Engineer: The target is the biofilm protein TabA from Ruminobacter, possibly one domain of it: MYCGNFNDLPEKEHDTPLVKYIREAVALNASGRVELKKGLVYANFDTSRTELTANRKFEYHKDFLDVHVILTGCETIGFTPKKFQENSGIKHTFDSEKDLGFIEEELPACYVTLHPGDFAIFLPEELHKPLCAVNEQPIEIKKIVLKVHKDFYAHCLSLSV

The starting design is an 87-residue minibinder: GEYYSLILVESESGEYSLVFIKDDKAYPLFIADEKFLKNVQDGKTLSPEDRKVVREKLKENPDVVEFLFKKYPDEDSSGIREILEEQ

In silico complex, binder last:
Amino acid sequence: MYCGNFNDLPEKEHDTPLVKYIREAVALNASGRVELKKGLVYANFDTSRTELTANRKFEYHKDFLDVHVILTGCETIGFTPKKFQENSGIKHTFDSEKDLGFIEEELPACYVTLHPGDFAIFLPEELHKPLCAVNEQPIEIKKIVLKVHKDFYAHCLSLSV
Amino acid sequence: GEYYSLILVESESGEYSLVFIKDDKAYPLFIADEKFLKNVQDGKTLSPEDRKVVREKLKENPDVVEFLFKKYPDEDSSGIREILEEQ
């Protein structure tokens, strides 16, 4: 898990394709789902309502990393410092068509609270619990969820030449 | 420094848009799905300097231009042709 703010990234330090995709998605400010690089990078432009943390489940993906970018409002995201392992005995489900798994039991969690301009990155198989309400007060938020295929992630971290 | 990018985006409907990005602003050059672009900047006219940058990027990506011309009729893609034909 990594956190940053897209307005506070020095140009010469953040040359990576991932940061460029984040900036492009923010500049587009589109609606719905858009492909930025077919099969490898897409963005969902979501208007969602946060919920009480007790009503949220941990989720994970196998083939894509997530970048959660907050545009309006605020969102708390739960995460675990321990990597999820399918042989751990933890109850879970996985939908291969959606690349989406859920944890079906309570786990200890860390929390990060994101404000407009903030983003958080979750690698494949990193547990995250999005859309948790800040101060137990559900609100409407606008966010981007950028998805990067695992086979393209290493390229996205390399510096442009 | 200025940031420039020319991106081809595909919406959920399977339609395409060609968008020029400059300094965190989006300037649509071609829009096939108007729902996708309700929230983009309404840039009526790029500066002559920015249009020159766009023209150079279009020339560097002839396969993207050819794809759009084949997929979309001349009336829908005329703005791209105008930029390519300018001096």
């Amino acid at each position: 898990m990594y956190c940053g703010n897209f307005n506070d990234l020095p140009e010469k330090e953040h040359d990576t394709p991932l940061v460029k995709y984040i900036r492009e998605a923010v500049a587009l400010n589109a609606s719905g789902r858009v492909e930025l690089k077919k099969g490898l990078v897409y963005a969902n432009f979501d208007t969602s309502r946060t919920e009480l943390t007790a009503n949220r489940k941990f989720e994970y993906h196998k083939d894509f990393l997530d970048v959660h970018v907050i545009l309006t409002g605020c969102e708390t995201i739960g995460f675990t410092p321990k990597k999820f392992q399918e042989n751990s005995g933890i109850k879970h489900t996985f939908d291969s068509e959606k690349d989406l798994g859920f944890i079906e039991e309570e786990l200890p969690a860390c929390y990060v609270t994101l404000h407009p301009g903030d983003f958080a990155i979750f690698l494949p198989e990193e547990l995250h619990k999005p859309l948790c309400a800040v101060n137990e007060q559900p609100i409407e938020i606008k966010k981007i969820v950028l998805k990067v295929h695992k086979d393209f992630y290493a390229h996205c971290l390399s510096l442009s030449v | 420094g200025e940031y420039y990018s020319l991106i081809l985006v595909e919406s959920e409907s399977g339609e395409y848009s060609l968008v020029f990005i400059k300094d965190d602003k989006a300037y649509p050059l071609f829009i096939a799905d108007e729902k996708f672009l309700k929230n983009v900047q309404d840039g009526k006219t790029l500066s002559p300097e920015d249009r020159k940058v766009v023209r150079e990027k279009l020339k560097e990506n002839p396969d993207v231009v050819e794809f759009l011309f084949k997929k979309y009729p001349d009336e829908d893609s005329s703005g791209i042709r105008e930029i390519l034909e300018e001096q």

How does it sit?

Analyst: Its first strand pairs with the target's strand through backbone hydrogen bonding between binder Glu10 and target Glu35. Binder Ile7, Val19 and Ile21 rest on a target helix at Glu24, Leu28 and Ala27, respectively. All structures and outcomes here are computed predictions, untested by experiment.

Engineer: The first round is E12I+D24S. Binder loop residue Glu12 lies against target Arg33, their backbones hydrogen-bonded, while binder Asp24 grazes target Ala27. Is this a gain, a loss or neutral for binding?

Analyst: A large predicted loss, with no reliable placement on the target. Branched isoleucine may distort the loop, but either substitution could be responsible.

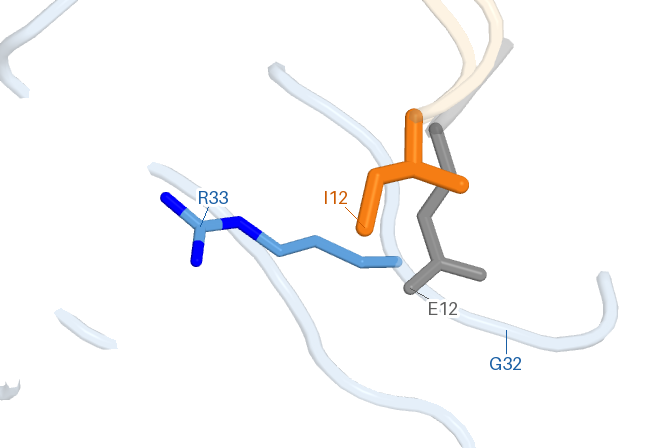
E12I beside target Gly32 and Arg33, with the old side chain gray, the new one orange and target residues blue. Here and below, any dashes link polar atoms that lie close in one sampled model; some don't hold up in repeat predictions, and the text doesn't count them.

Engineer: In S11D+A26L, binder strand residues Ser11 and Ala26 start out brushing the target, the first at Arg33, the second at Ala27 and Leu28. Is the effect on affinity positive, negative or null?

Analyst: About null, as modelled, so the start remains our reference, the best design so far. Binder Leu26 and Val9 now meet target Leu28, but binder Val19 leaves it, and Tyr3 loses its hydrogen bond to target Glu24. The changes may cancel.

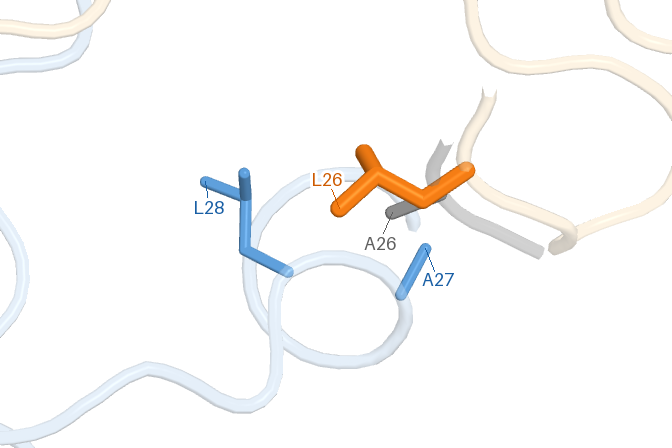
A26L with target Ala27 and Leu28.

Engineer: L8E+E12D replaces binder Leu8, a strand residue skimming target Glu35 and Leu36, and shortens Glu12 against target Arg33. Does it make a better or worse binder?

Analyst: A worse one, by prediction. Its placement is uncertain, so contacts cannot say why.

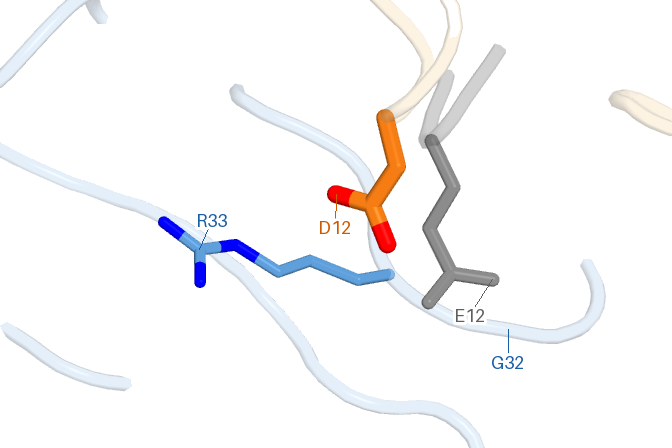
E12D with target Gly32 and Arg33.

Engineer: Binder Tyr3 leans on target Lys20 and hydrogen-bonds to target Glu24, which binder Ile7 also touches. How does Y3T+I7G look for binding?

Analyst: Poor; predicted binding deteriorates sharply, with no dependable pose. Both substitutions remove bulk facing the helix, and glycine may also loosen the strand.

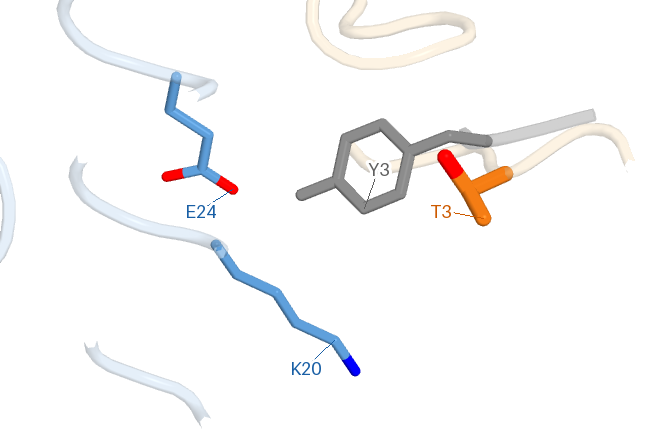
Y3T overlaid on the earlier pose, with target Lys20 and Glu24.

Engineer: Binder loop residue Asn39 only grazes target Asn29. Say whether N39D raises binding.

Analyst: It does in the predictions, and this becomes the reference. Asp39 still just grazes that residue, while binder Val9 gains contact with target Leu28, so the benefit may be indirect.

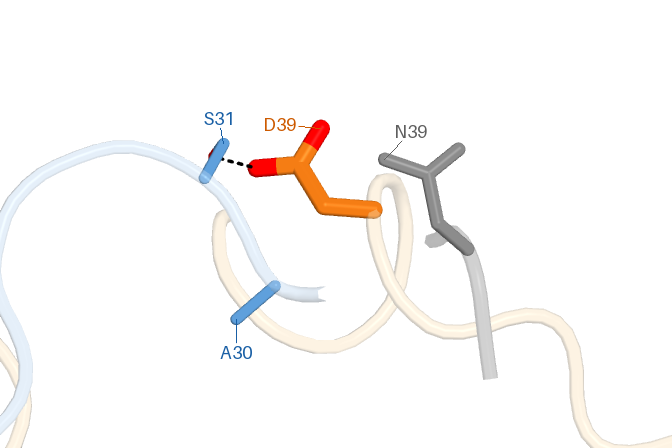
N39D, with the old binder overlaid on the new pose, near target Ala30 and Ser31.

Engineer: Binder Asp39 and Val40 lightly touch target Asn29 and Leu28, respectively. Does D39V+V40Y compromise recognition?

Analyst: Yes, predicted recognition is badly compromised, and no clear pose emerges. Losing the carboxylate or adding a bulky ring may upset this loop.

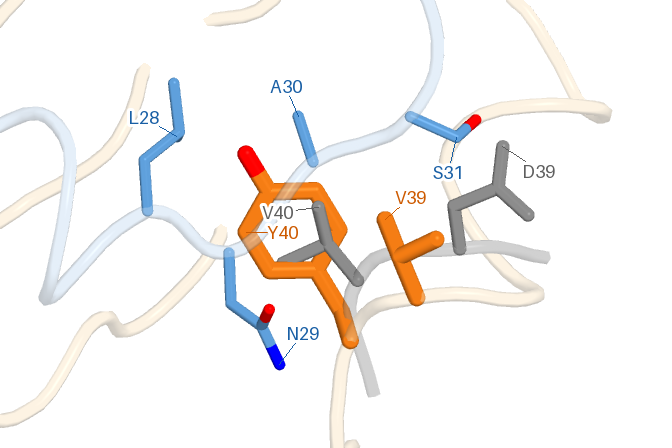
D39V+V40Y with target Leu28, Asn29, Ala30 and Ser31.

Engineer: Binder Glu12 now rests on target Gly32 and Arg33, keeping its backbone bond. Label E12D alone as gain, loss or neutral.

Analyst: A computed loss. Asp12 still touches target Arg33, but the backbone bond and Gly32 contact disappear. Since the charge is unchanged, side-chain length or backbone preference probably matters.

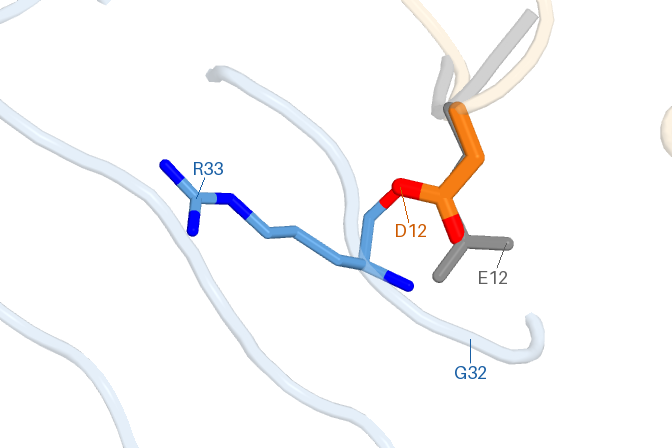
E12D beside target Gly32 and Arg33.

Engineer: Binder Glu10 lies against its strand partner, target Glu35, and forms a salt bridge with target Lys38. The binder's own Lys38, in a loop, has no steady contact. Is E10I+K38N positive, negative or null for affinity?

Analyst: Positive, as predicted, and both substitutions enter the reference. Ile10 keeps the backbone bond and nestles against target Glu35 and Lys38. Their side-chain carbons offer nonpolar surface, which may repay the lost salt bridge, though binder Asn38 could also contribute.

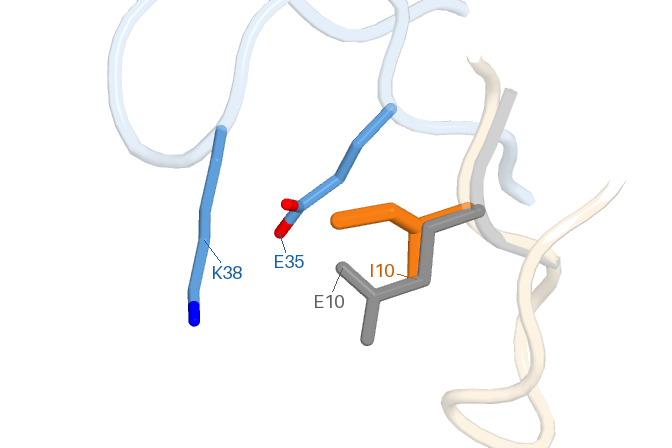
E10I with target Glu35 and Lys38.

Engineer: In the binder's loops, Phe36 sits on target Ala30 and Val34, while Ser77 makes no lasting contact. Does F36W+S77T give a better or worse binder?

Analyst: A far worse one, by prediction. Without a trustworthy pose, contacts cannot assign the blame.

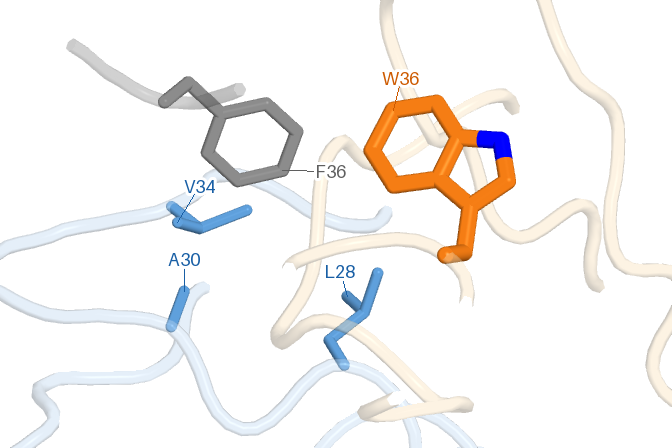
F36W overlaid on the earlier pose, with target Leu28, Ala30 and Val34.

Engineer: F36W+T45N changes that same phenylalanine along with binder Thr45, a loop residue without steady contact. How does it look?

Analyst: Promising: modelled binding improves, making this the reference. Trp36 covers target Leu28, Ala30 and Val34 and forms a backbone bond with target Ser31. Binder Val9 regains target Leu28, which it lost in round eight, although binder Glu12 loses its backbone bond and Asp39 its hold on target Ser31. The larger ring plausibly suits this nonpolar patch. The contrast with the previous round suggests S77T hurts, T45N helps, or both.

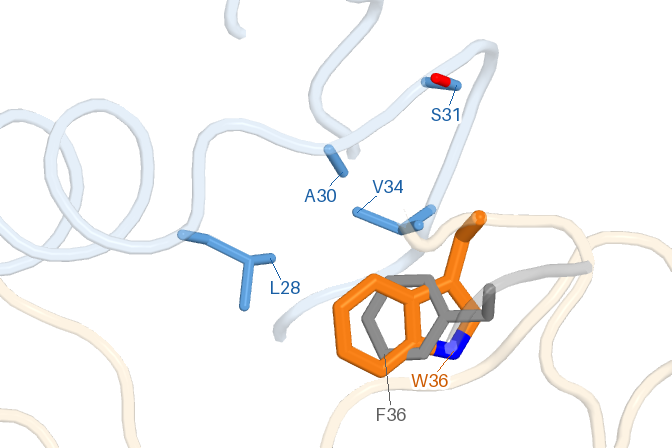
F36W with target Leu28, Ala30, Ser31 and Val34.

Engineer: Binder Tyr3 now skims target Lys20, Arg23 and Glu24, and Ile21, on the binder's second strand, rests on target Ala27. Say whether Y3W+I21L raises binding.

Analyst: It doesn't; expected binding drops steeply, leaving no settled pose. A bigger ring or altered branching may fit the helix poorly.

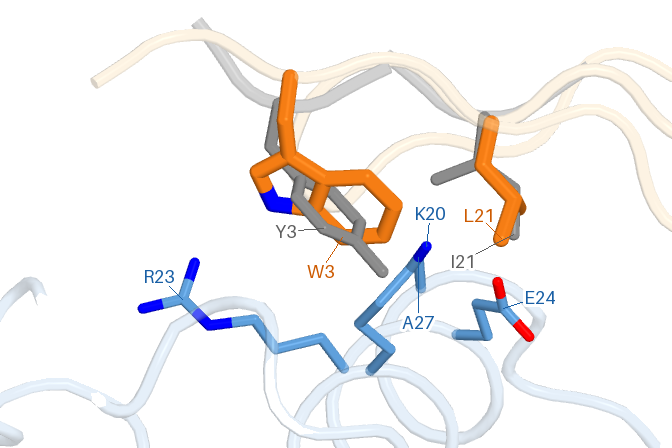
Y3W+I21L overlaid on the earlier pose, with target Lys20, Arg23, Glu24 and Ala27.

Engineer: Binder Val9 contacts target Leu28 and Val34, and binder Asn38 now hydrogen-bonds to the backbone of target Asn29. Does V9W+N38A compromise recognition?

Analyst: Yes, severely in the predictions, with no reliable placement. Tryptophan may crowd the paired strands, and alanine cannot make a side-chain hydrogen bond.

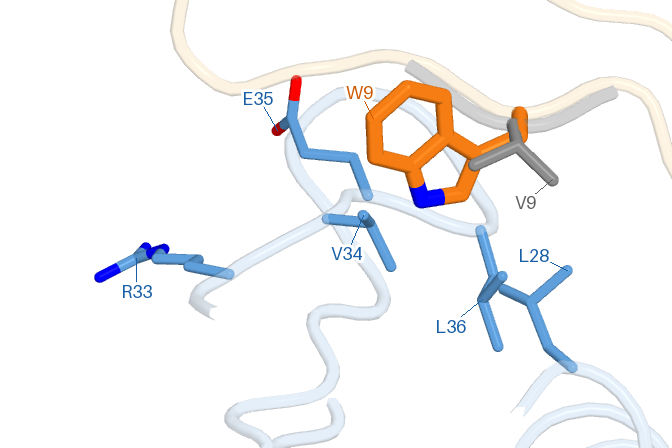
V9W overlaid on the earlier pose, with target Leu28 and Arg33 through Leu36.

Engineer: Binder Leu8 brushes target Glu35 and Leu36, and binder loop residue Leu37 brushes target Ser31. Is L8S+L37A a gain, a loss or neutral?

Analyst: A predicted loss. Ser8 keeps those faint contacts and Ala37 has no steady one. That explains little; perhaps the leucines support the binder's own fold.

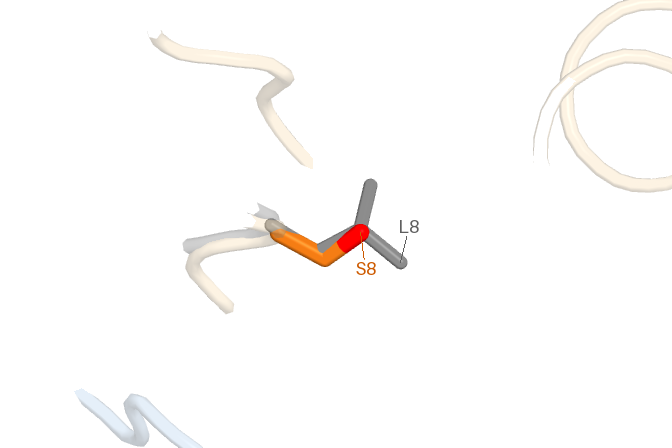
L8S, with no target residue close enough to draw.

Engineer: Binder Ile10 lies on target Glu35 and Lys38, and binder Asn38 bonds to target Asn29. Is the effect of I10W+N38H positive, negative or null?

Analyst: Strongly negative for computed affinity, and the pose is unresolved. Tryptophan may disturb strand pairing, or histidine may miss asparagine's bonding geometry.

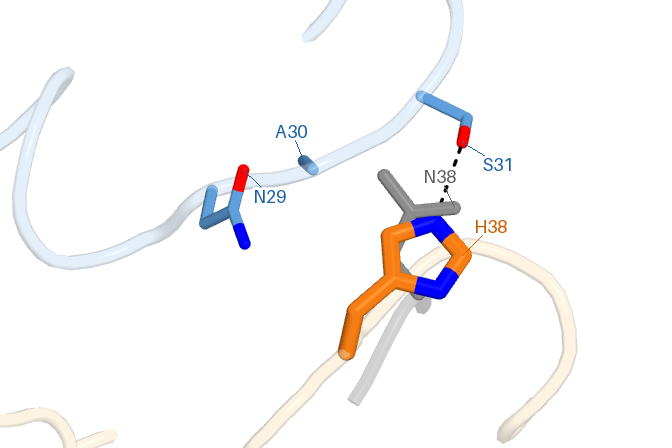
N38H with target Asn29, Ala30 and Ser31.

Engineer: L8R+I21F replaces binder Leu8, close to target Glu35 and Leu36, and Ile21, against target Ala27. Better or worse?

Analyst: Far worse, as modelled, with no convincing pose. Phenylalanine may be too large against the helix, or arginine may unsettle the binder's fold.

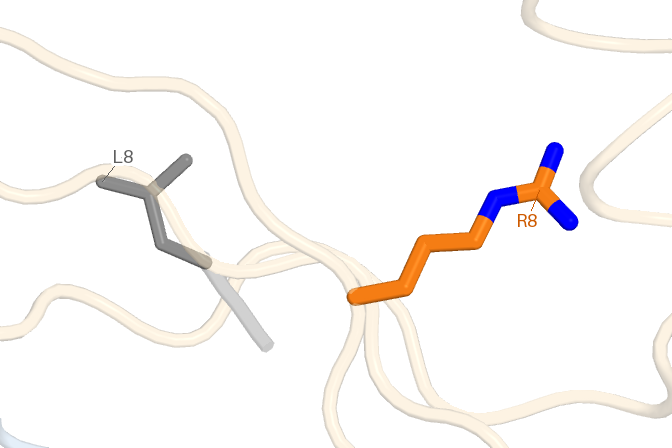
L8R overlaid on the earlier pose, with no target residue near enough to draw.

Engineer: Neither binder Gly43, in a loop, nor Lys70, in its second helix, steadily touches the target. How does G43P+K70E look?

Analyst: Promising: predicted binding improves, and both join the reference. Neither new residue holds the target, though binder Asn38 gains contact with target Ala30. Loop stiffening or altered charge might help, but the contacts do not settle it.

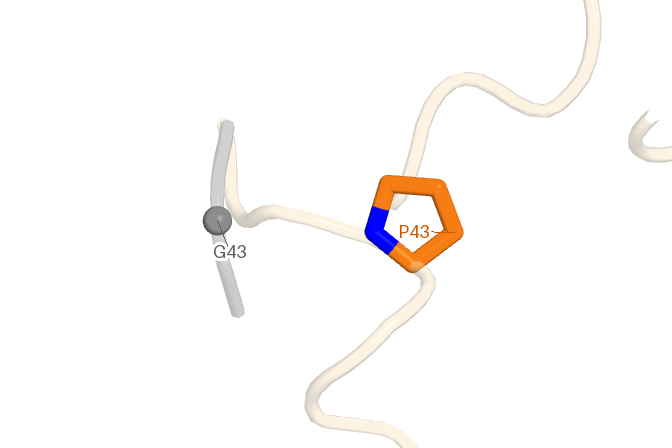
G43P, with the old binder overlaid on the new pose and no target residue near enough to draw.

Engineer: Binder Glu12 rests on target Arg33, while binder Asn38 engages target Asn29 and Ala30. Say whether E12W+N38Q raises binding.

Analyst: It doesn't; computed binding falls greatly, with no dependable placement. Glutamine may overshoot the backbone it needs to reach, and tryptophan removes a negative charge beside the arginine.

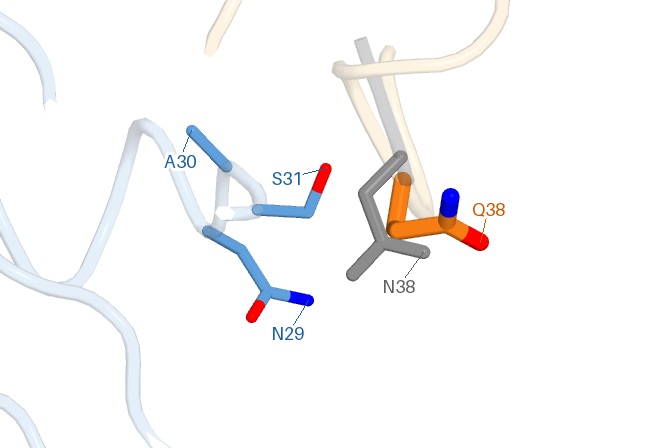
N38Q with target Asn29, Ala30 and Ser31.

Engineer: Binder Tyr3 now leans on target Arg23 and hydrogen-bonds to Glu24, while binder Ile10 spans target Glu35 and Lys38. Does Y3T+I10K compromise recognition?

Analyst: Yes, predicted recognition suffers heavily. Thr3 has no steady contact, and binder Ile7 leaves target Glu24. Lys10 keeps its hold on target Glu35 but loses target Lys38, possibly through charge repulsion. Either substitution could drive the decline.

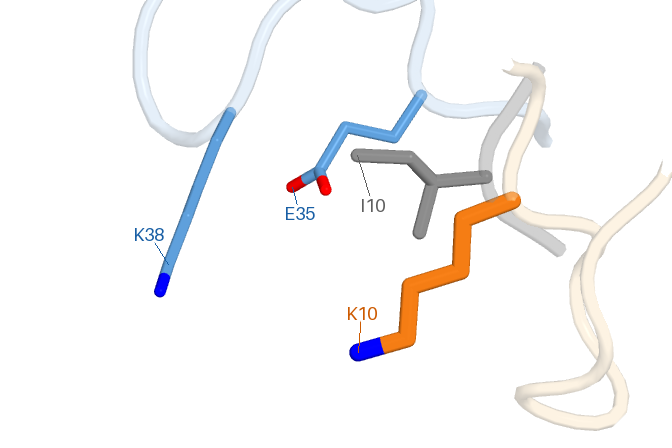
I10K with target Glu35 and Lys38.

Engineer: Which design comes out best overall?

Analyst: The one carrying E10I+F36W+K38N+N39D+G43P+T45N+K70E, with a confidently modelled interface and far better predicted binding than the start: GEYYSLILVISESGEYSLVFIKDDKAYPLFIADEKWLNDVQDPKNLSPEDRKVVREKLKENPDVVEFLFEKYPDEDSSGIREILEEQ

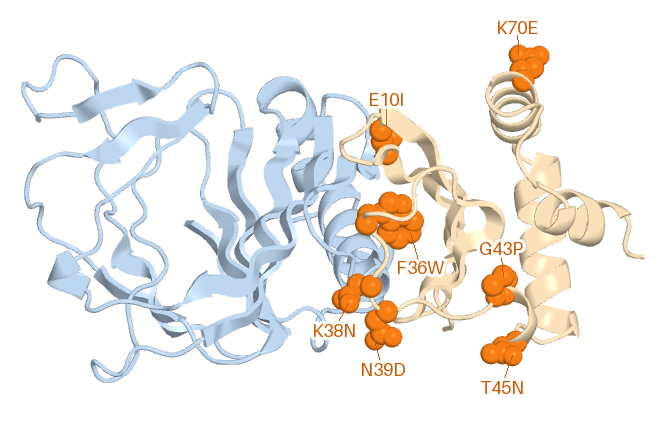
The final complex, with the target pale blue, the binder pale orange and side chains that differ from the start as orange spheres.

Engineer: What does this target want from a binder?

Analyst: The predictions favor nonpolar cover over target Ala27, Leu28, Ala30 and Val34, supplied by compact binder residues Val9, Val19, Ile21 and Ala26 and a large ring at 36. They also favor a strand paired with target Glu35, with isoleucine at binder position 10 reaching target Lys38.

Around that patch, the preferred design hydrogen-bonds to target Glu24 through binder Tyr3 and Ser5, with Ile7 alongside, and to the backbone of target Asn29 through binder Asn38. It keeps binder Glu12 beside target Arg33, and aspartate at binder position 39.

The predictions disfavor shortening binder Glu12 to aspartate. Variants with aromatic bulk at binder positions 9, 10 or 21, or replacements of Tyr3, Leu8 or Asn38, also fare poorly. Those warnings are less certain, because only N39D and E12D appear as lone substitutions.